# Designing a minibinder for immunity protein Imm1

The target is immunity protein Imm1 from Bacillaceae, or possibly one domain of it.

Target sequence: MMKYSYKEFSPSLLAQIKEIEESLKEPIALLLKKYKSVFAEKNIDFGAGLEIEGENHFTPGYNSVVVIGITEEDDELLDLYMITIWKCERTWLGMPVSKNIPGCKITGELVEESVKEVLLELEEHIEEIWKED

Starting binder: SELEAELADLKARLARAKRYLAILEPIQVPGMPLIRDFIERSKRDVPRLKQEIKESKARIKAAQ

A model of the two together, with the target as the first chain:
């Protein structure tokens, strides 16, 4: 993850984050369609999505994550895989904190992989699960 | 034995469900429907697997 201090929170960084998030939506939807049918052959439910908590990228508590989950039909979570895209949080002495206390800082972390590399990593993970069955 | 293999499988599944809850529960979830679903499944699975383990142990004891 590439780390940013609050003073580095710029319009260009915001545009970069939004472009990555937007660029992932359609490929993940296609990936979901492909593998949902593949895993259905084994009565396994495949879930995938770009999931976002928060409305403002530069407010502590914002988190965008690519998530994959494999579940047995109406049963247990068999596998979970997550890649954080952007996370904005408060830190104190380099540690995450939930409260705004004196001396805390606002920081961000951005995925270092390209959109293509993220998608490749996801697909490699899914294919590994399929082989293990 | 078959019964001991079943117990080991149940214990591994319980550990997995607990591990996923520890990863997922700290995440704020109103905007994350998949993560919310995975939390709900894991919350259901923990007490169920504990009960199945209890029953598995009873079957092993009864077979001794």
């Amino acid at each position: 993850m590439m780390k940013y201090s609050y003073k580095e929170f710029s319009p260009s960084l915001l545009a970069q984050i939004k472009e990555i998030e937007e660029s992932l939506k359609e490929p993940i939807a296609l990936l979901l369609k492909k593998y949902k049918s593949v895993f259905a052959e084994k009565n396994i439910d495949f879930g995938a999505g770009l999931e976002i908590e928060g409305e403002n990228h530069f407010t502590p508590g914002y988190n965008s994550v690519v998530v994959i989950g494999i579940t047995e039909e109406d049963d247990e979570l068999l596998d979970l895989y997550m890649i954080t895209i952007w996370k904005c949080e408060r830190t104190w002495l380099g540690m995450p904190v939930s409260k705004n206390i004196p001396g805390c800082k606002i920081t961000g972390e951005l995925v270092e992989e390209s959109v293509k590399e993220v998608l490749l990593e996801l697909e490699e993970h899914i294919e590994e699960i399929w082989k293990e069955d | 034995s078959e019964l001991e293999a079943e117990l080991a499988d149940l214990k591994a599944r319980l550990a997995r469900a607990k591990r996923y809850l520890a990863i997922l529960e700290p995440i704020q979830v109103p905007g994350m429907p998949l993560i919310r679903d995975f939390i709900e499944r894991s919350k259901r699975d923990v007490p169920r697997l504990k009960q199945e383990i209890k029953e598995s142990k009873a079957r092993i004891k009864a077979a001794q």

Every structure and outcome here is a computer prediction, with no laboratory measurement behind it.

## The binder's two helices and connecting loop

Do arginine in place of the binder's Tyr20, glutamate in place of Gln28 and valine in place of Leu34 weaken binding?

Result: Yes, predicted binding is far weaker, and the variant cannot be placed reliably. In the starting design, which remains the baseline, Tyr20 on the first helix covers target residues Leu77 to Leu80, and Leu34 on the second meets target Gly47, Ala48, Glu51 and Val67. Disturbing either nonpolar contact could be responsible.

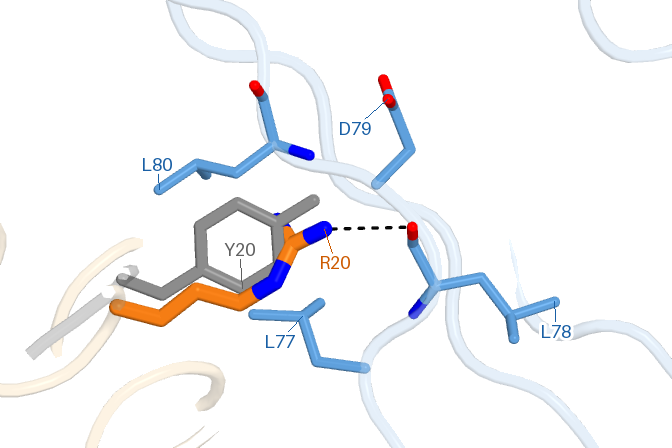
Arginine in place of Tyr20 near target Leu77 to Leu80, with the old side chain gray, the new one orange and target residues blue. Here and below, any dashes link polar atoms that lie close in one sampled model; the description keeps to bonds found in a majority of the models.

Do asparagine in place of Gly31 and tyrosine in place of Phe38 leave binding unchanged?

Result: No, predicted binding goes up, and both mutations enter the baseline. In the loop, Asn31 keeps glycine's backbone hydrogen bond to target Glu53 and also rests against that residue. Tyr38 preserves the ring's contacts with target Val67, Gly69, Thr71, Leu77 and Leu80. Either mutation may supply the gain.

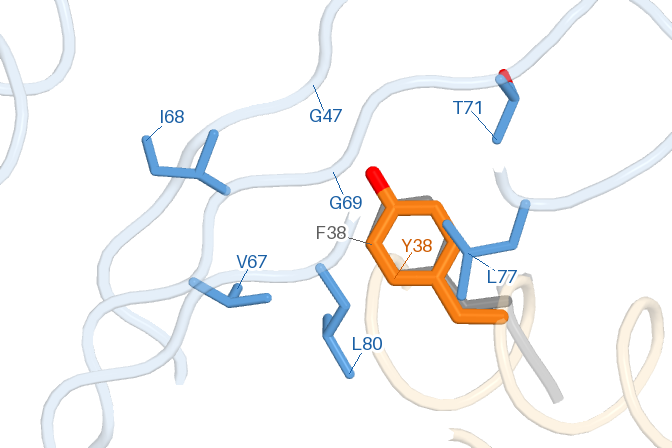
Tyrosine in place of Phe38 among target Val67, Gly69, Thr71, Leu77 and Leu80.

Do phenylalanine in place of Tyr20, threonine in place of Val29 and alanine in place of Ile35 raise affinity?

Result: Yes, predicted affinity improves, and all three are carried forward. Phe20 covers the same target leucines as tyrosine, so the hydroxyl seems dispensable. Thr29 only grazes target Glu53, while Ala35 gives up target Val67 but keeps its backbone bond to Glu51. The binder's Ile23 now reaches target Leu80, though no single cause stands out.

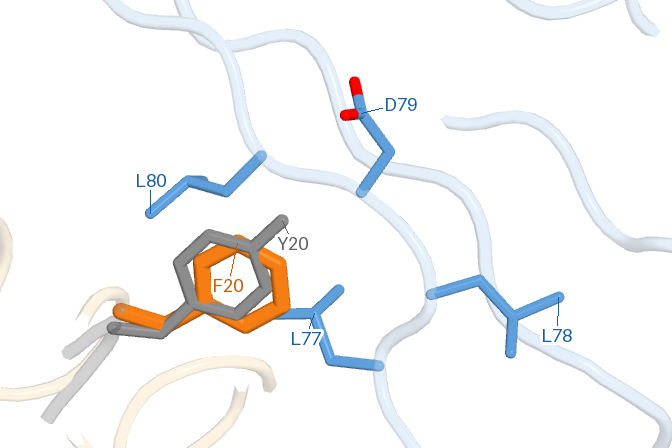
Phenylalanine in place of Tyr20 beside target Leu77 to Leu80.

Do glutamate in place of Pro30, alanine in place of Arg41 and glutamate in place of Lys57 make a weaker binder?

Result: No, a stronger one is predicted, and it becomes the baseline. Where proline leaned on target Glu53, Glu30 makes a backbone hydrogen bond despite their like charges. Ala41 sheds arginine's contacts with target Thr71, Asp74 and Asp75, while the binder's Asp45 gains a bond to the backbone of target Leu77. Position 57 has no lasting target contact. The new bonds may outweigh the losses.

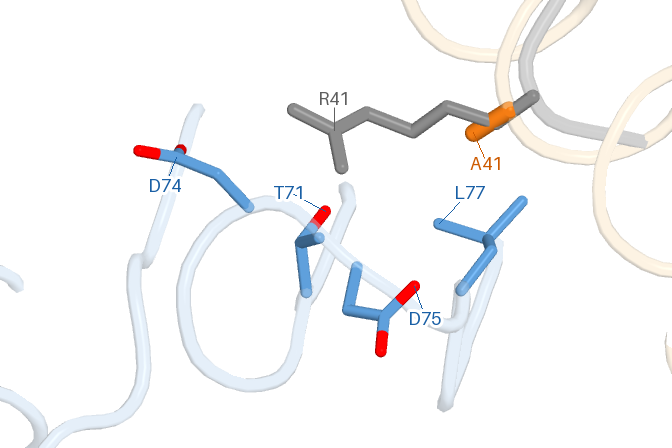
Alanine in place of Arg41 near target Thr71, Asp74, Asp75 and Leu77.

## The target's strand surface and acidic loop

Is binding unchanged with glutamine in place of Leu24, valine in place of Arg44 and leucine in place of Arg48?

Result: No, predicted binding goes down, so the baseline stays. Gln24 still meets target Leu80, but sets a polar group against a hydrocarbon. Val44 loses a marginal contact, and Leu48 forfeits salt bridges to target Asp75 and Glu76. The cost cannot be assigned to one mutation.

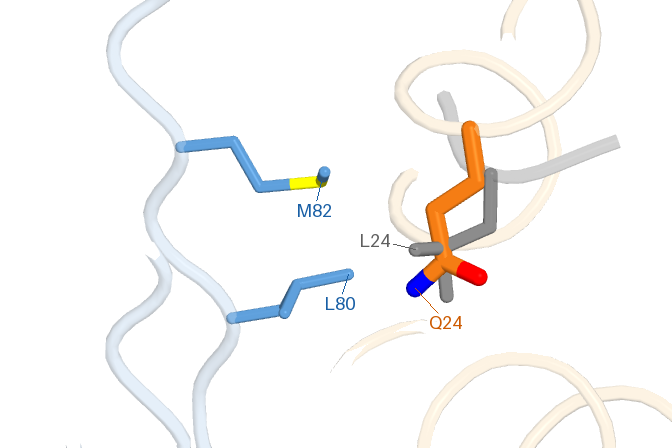
Glutamine in place of Leu24 near target Leu80 and Met82.

Is affinity gained with asparagine in place of Phe20, glutamate in place of Tyr38 and isoleucine in place of Arg48?

Result: No, predicted affinity falls steeply, and no dependable complex emerges. Both baseline rings lie against target Leu77 and Leu80, and Tyr38 also bonds to the backbone of target Gly69. Polar replacements probably suit this greasy surface poorly. Isoleucine also cannot form Arg48's salt bridges.

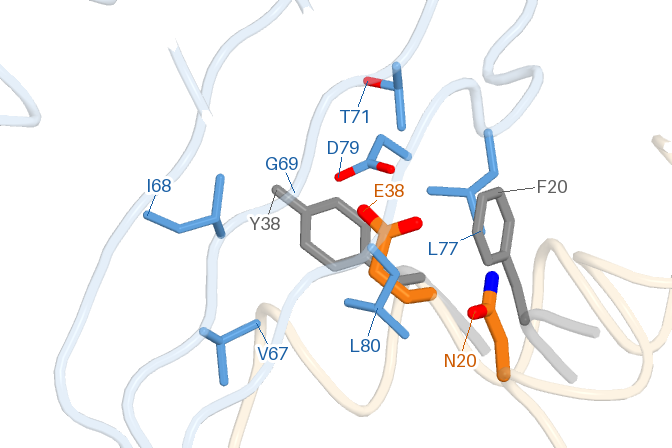
Glutamate in place of Tyr38 and asparagine in place of Phe20, near target Val67, Gly69, Leu77 and Leu80.

Do methionine in place of Phe20, valine in place of Ile27 and glutamate in place of Asp45 weaken binding?

Result: Yes, the modelled interaction is much weaker. Met20 loses target Leu78, Val27 still touches target Met82, and Glu45 brings its charge near target Glu76 instead of Asp75. These modest shifts hardly explain the drop, though a flexible chain may substitute poorly for a flat ring.

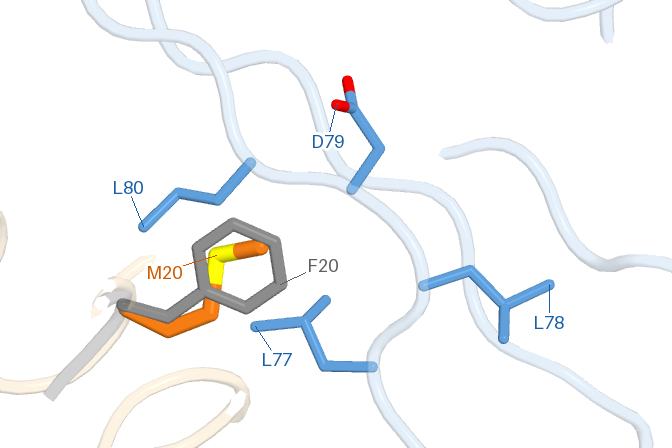
Methionine in place of Phe20 beside target Leu77 to Leu80.

Do isoleucine in place of Arg13 and alanine in place of Met32 leave binding unchanged?

Result: No, predicted binding drops sharply. Ile13 loses the salt bridge to target Glu76. In the binder's loop, Met32 spans target Glu51, Ile52, Glu53, Asn63 and Val65, whereas alanine reaches only Glu51. Both the charge pair and methionine's reach could matter.

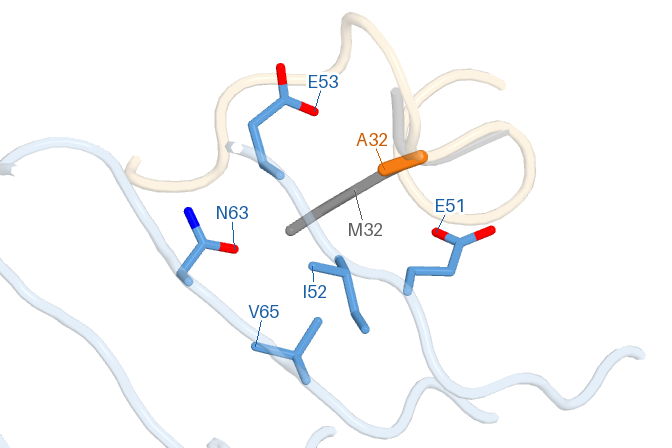
Alanine in place of Met32 near target Glu51, Ile52, Glu53, Asn63 and Val65.

Do aspartate in place of Phe20, glycine in place of Asn31 and serine in place of Asp45 improve affinity?

Result: No, they greatly reduce predicted affinity. Asp20 loses target Leu78 and Asp79 and puts a charge against Leu77 and Leu80, a likely penalty. Gly31 retains only the backbone bond to target Glu53, and Ser45 drops the bond to target Leu77.

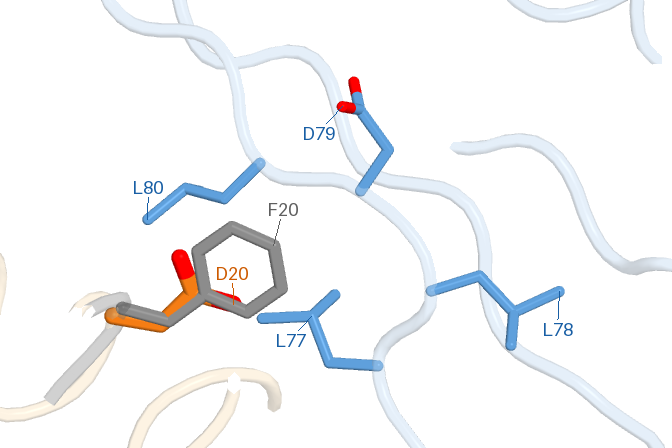
Aspartate in place of Phe20 beside target Leu77 to Leu80.

## The binder's second helix and its neighbours

Do alanine in place of Leu34, arginine in place of Tyr38 and leucine in place of Arg44 make a weaker binder?

Result: Yes, far weaker by prediction, with no trustworthy bound arrangement. Alanine probably covers less of target Gly47 and Ala48 than leucine does, and arginine brings charge to the nonpolar patch beneath Tyr38. Arg44 has little contact to lose.

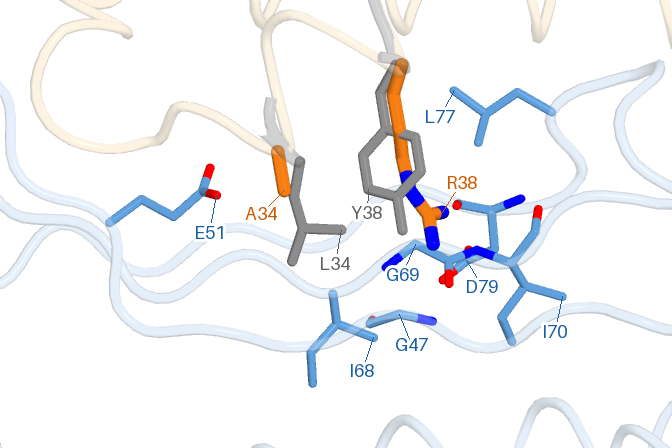
Arginine in place of Tyr38 and alanine in place of Leu34, laid onto the baseline's pose near target Gly47, Glu51, Gly69 and Leu77.

Is binding unchanged with valine in place of Glu30, lysine in place of Pro33 and methionine in place of Tyr38?

Result: No, computed binding is much poorer. Val30 keeps the backbone bond to target Glu53, and Lys33 trades proline's snug contact with target Glu51 for a backbone bond. Met38 still reaches target Val67, Leu77 and Leu80 but loses Gly69, suggesting that hydrophobicity alone may not suffice there.

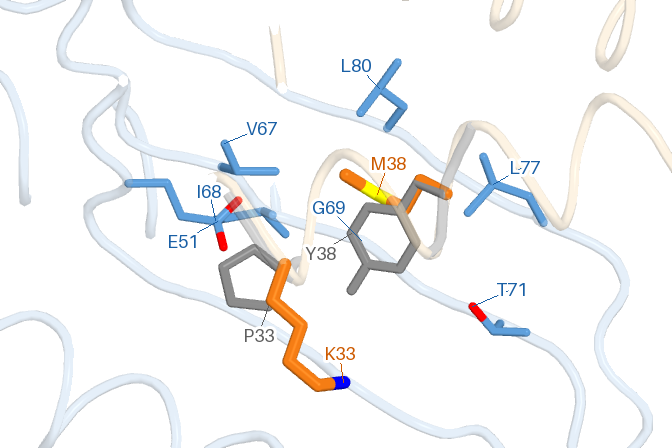
Methionine in place of Tyr38 and lysine in place of Pro33, near target Glu51, Val67, Gly69 and Leu80.

Do histidine in place of Glu30, histidine in place of Leu34 and lysine in place of Arg48 raise affinity?

Result: No, predicted affinity is far lower. His30 preserves the backbone bond to target Glu53. His34 adds a hydrogen bond to target Glu51 but leaves Gly47 and Ala48, perhaps a poor trade. Lys48, although still positive, loses arginine's salt bridges.

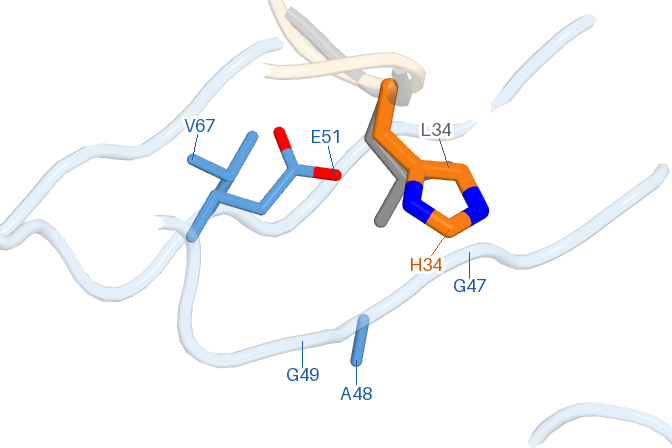
Histidine in place of Leu34 near target Gly47, Ala48, Gly49, Glu51 and Val67.

Do leucine in place of Ile23, glutamate in place of Leu34 and glutamate in place of Leu49 weaken binding?

Result: Yes, predicted binding weakens greatly, and the binder's placement becomes uncertain. Glu34 would face target Glu51, and Glu49 would lie near target Glu76, so repulsion is plausible. Leucine also reshapes the side chain that meets target Leu80 from position 23.

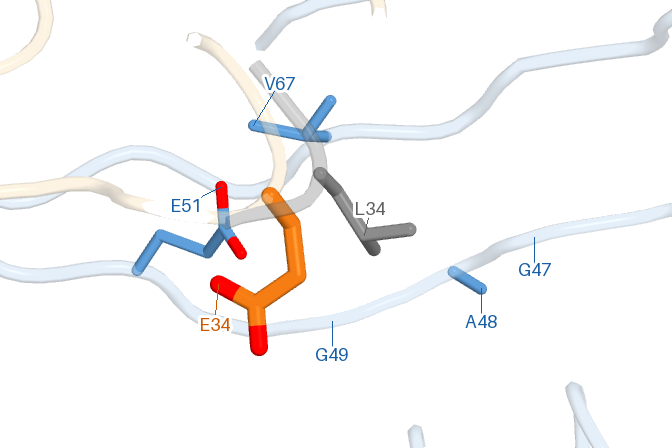
Glutamate in place of Leu34, laid onto the baseline's pose near target Gly47, Ala48 and Glu51.

## Both helices and the target's Glu76 region

Do lysine in place of Arg13, tyrosine in place of Phe20 and alanine in place of Gln28 leave binding unchanged?

Result: No, predicted binding declines. The shorter Lys13 loses the salt bridge to target Glu76, and Tyr20 slips off target Leu78. Ala28 touches target Glu53 as glutamine does, so the helix mutations seem likelier causes.

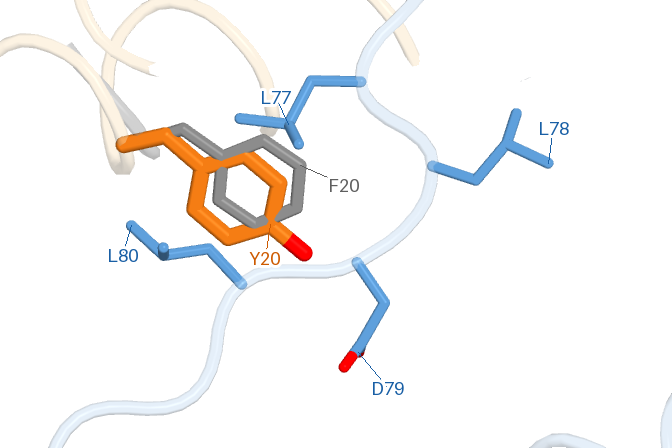
Tyrosine in place of Phe20, in the Ala28 variant, beside target Leu77 to Leu80.

Is affinity gained with leucine in place of Ala35, glutamine in place of Arg48 and phenylalanine in place of Leu49?

Result: No, predicted affinity is about the same, and the baseline is kept. Gln48 loses the salt bridges, but Leu35 reaches target Val67 and Met82, and Phe49 settles against target Glu76. The binder's Arg44 also bonds to the backbone of target Asp74 and Asp75. Gains and losses may cancel, so Arg48 appears replaceable in this setting.

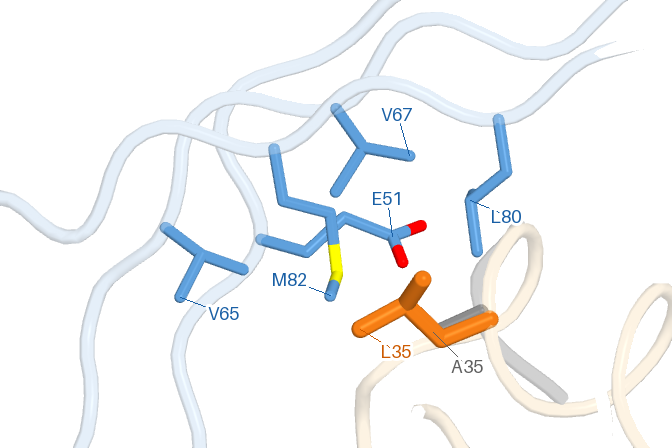
Leucine in place of Ala35 near target Glu51, Val67 and Met82.

Do lysine in place of Leu34 and arginine in place of Asp45 make a weaker binder?

Result: Yes, a much weaker one is predicted. Despite the acidic surroundings, neither forms a salt bridge. Lys34 shifts from target Gly47 toward Gly49, and Arg45 bonds to the backbone of target Asp74 instead of Leu77. The binder's Tyr38 also loses its bond to target Gly69. Fit seems to matter more than added positive charge.

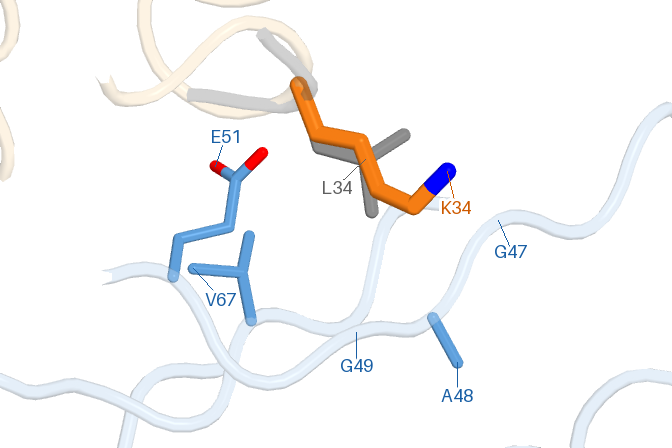
Lysine in place of Leu34 near target Gly47, Ala48, Gly49 and Glu51.

Is binding unchanged with lysine in place of Arg13, tyrosine in place of Phe20 and tyrosine in place of Gln28?

Result: No, predicted binding goes down. Lys13 again misses the salt bridge. Tyr20 bonds to the backbone of target Leu78 but no longer nestles against that residue, and Tyr28 leaves target Glu53. The decline recurs with a different residue at 28, pointing toward the shared pair of mutations.

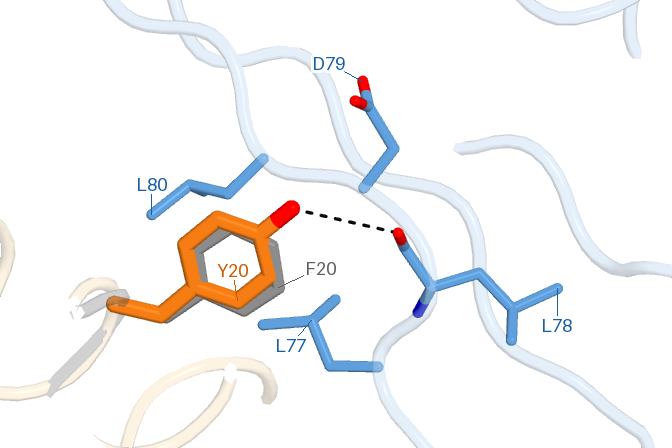
Tyrosine in place of Phe20, in the Tyr28 variant, beside target Leu77 to Leu80.

## What Imm1 wants from a binder

The best design is the fourth variant, with a confidently modelled interface and far better predicted binding than the start. It carries Phe20, Thr29, Glu30, Asn31, Ala35, Tyr38, Ala41 and Glu57.

Final binder: SELEAELADLKARLARAKRFLAILEPIQTENMPLARDYIEASKRDVPRLKQEIKESEARIKAAQ

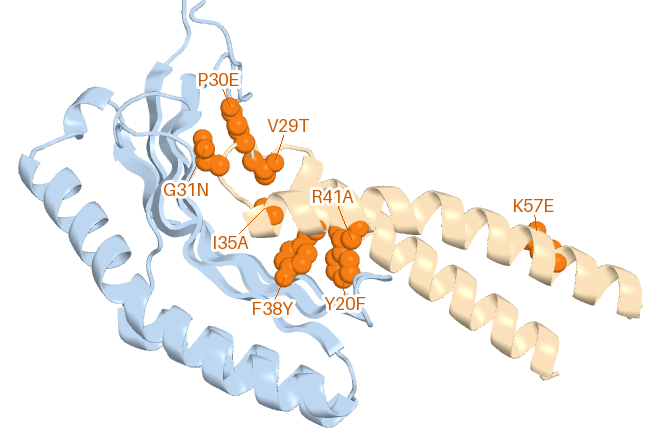
The final complex, with the target pale blue, the binder pale orange and side chains that differ from the start as orange spheres.

Because mutations came in groups, individual preferences are inferred. The predictions favor aromatic rings at binder positions 20 and 38, ideally phenylalanine and tyrosine respectively, over target Leu77 and Leu80. They favor leucine at 34 against target Gly47 and Ala48, and a long nonpolar side chain at 32 reaching target Ile52 and Val65. Binder positions 30, 31, 34 and 35 supply backbone bonds to target Glu53 and Glu51.

At the target's acidic loop, the predictions favor arginine at binder position 13 and aspartate at 45, while losing Arg48 is tolerated only alongside new contacts. They disfavor charged or small polar residues at 20 and 38, methionine replacing either ring, a shortened side chain at 32, and every tested substitute for Leu34.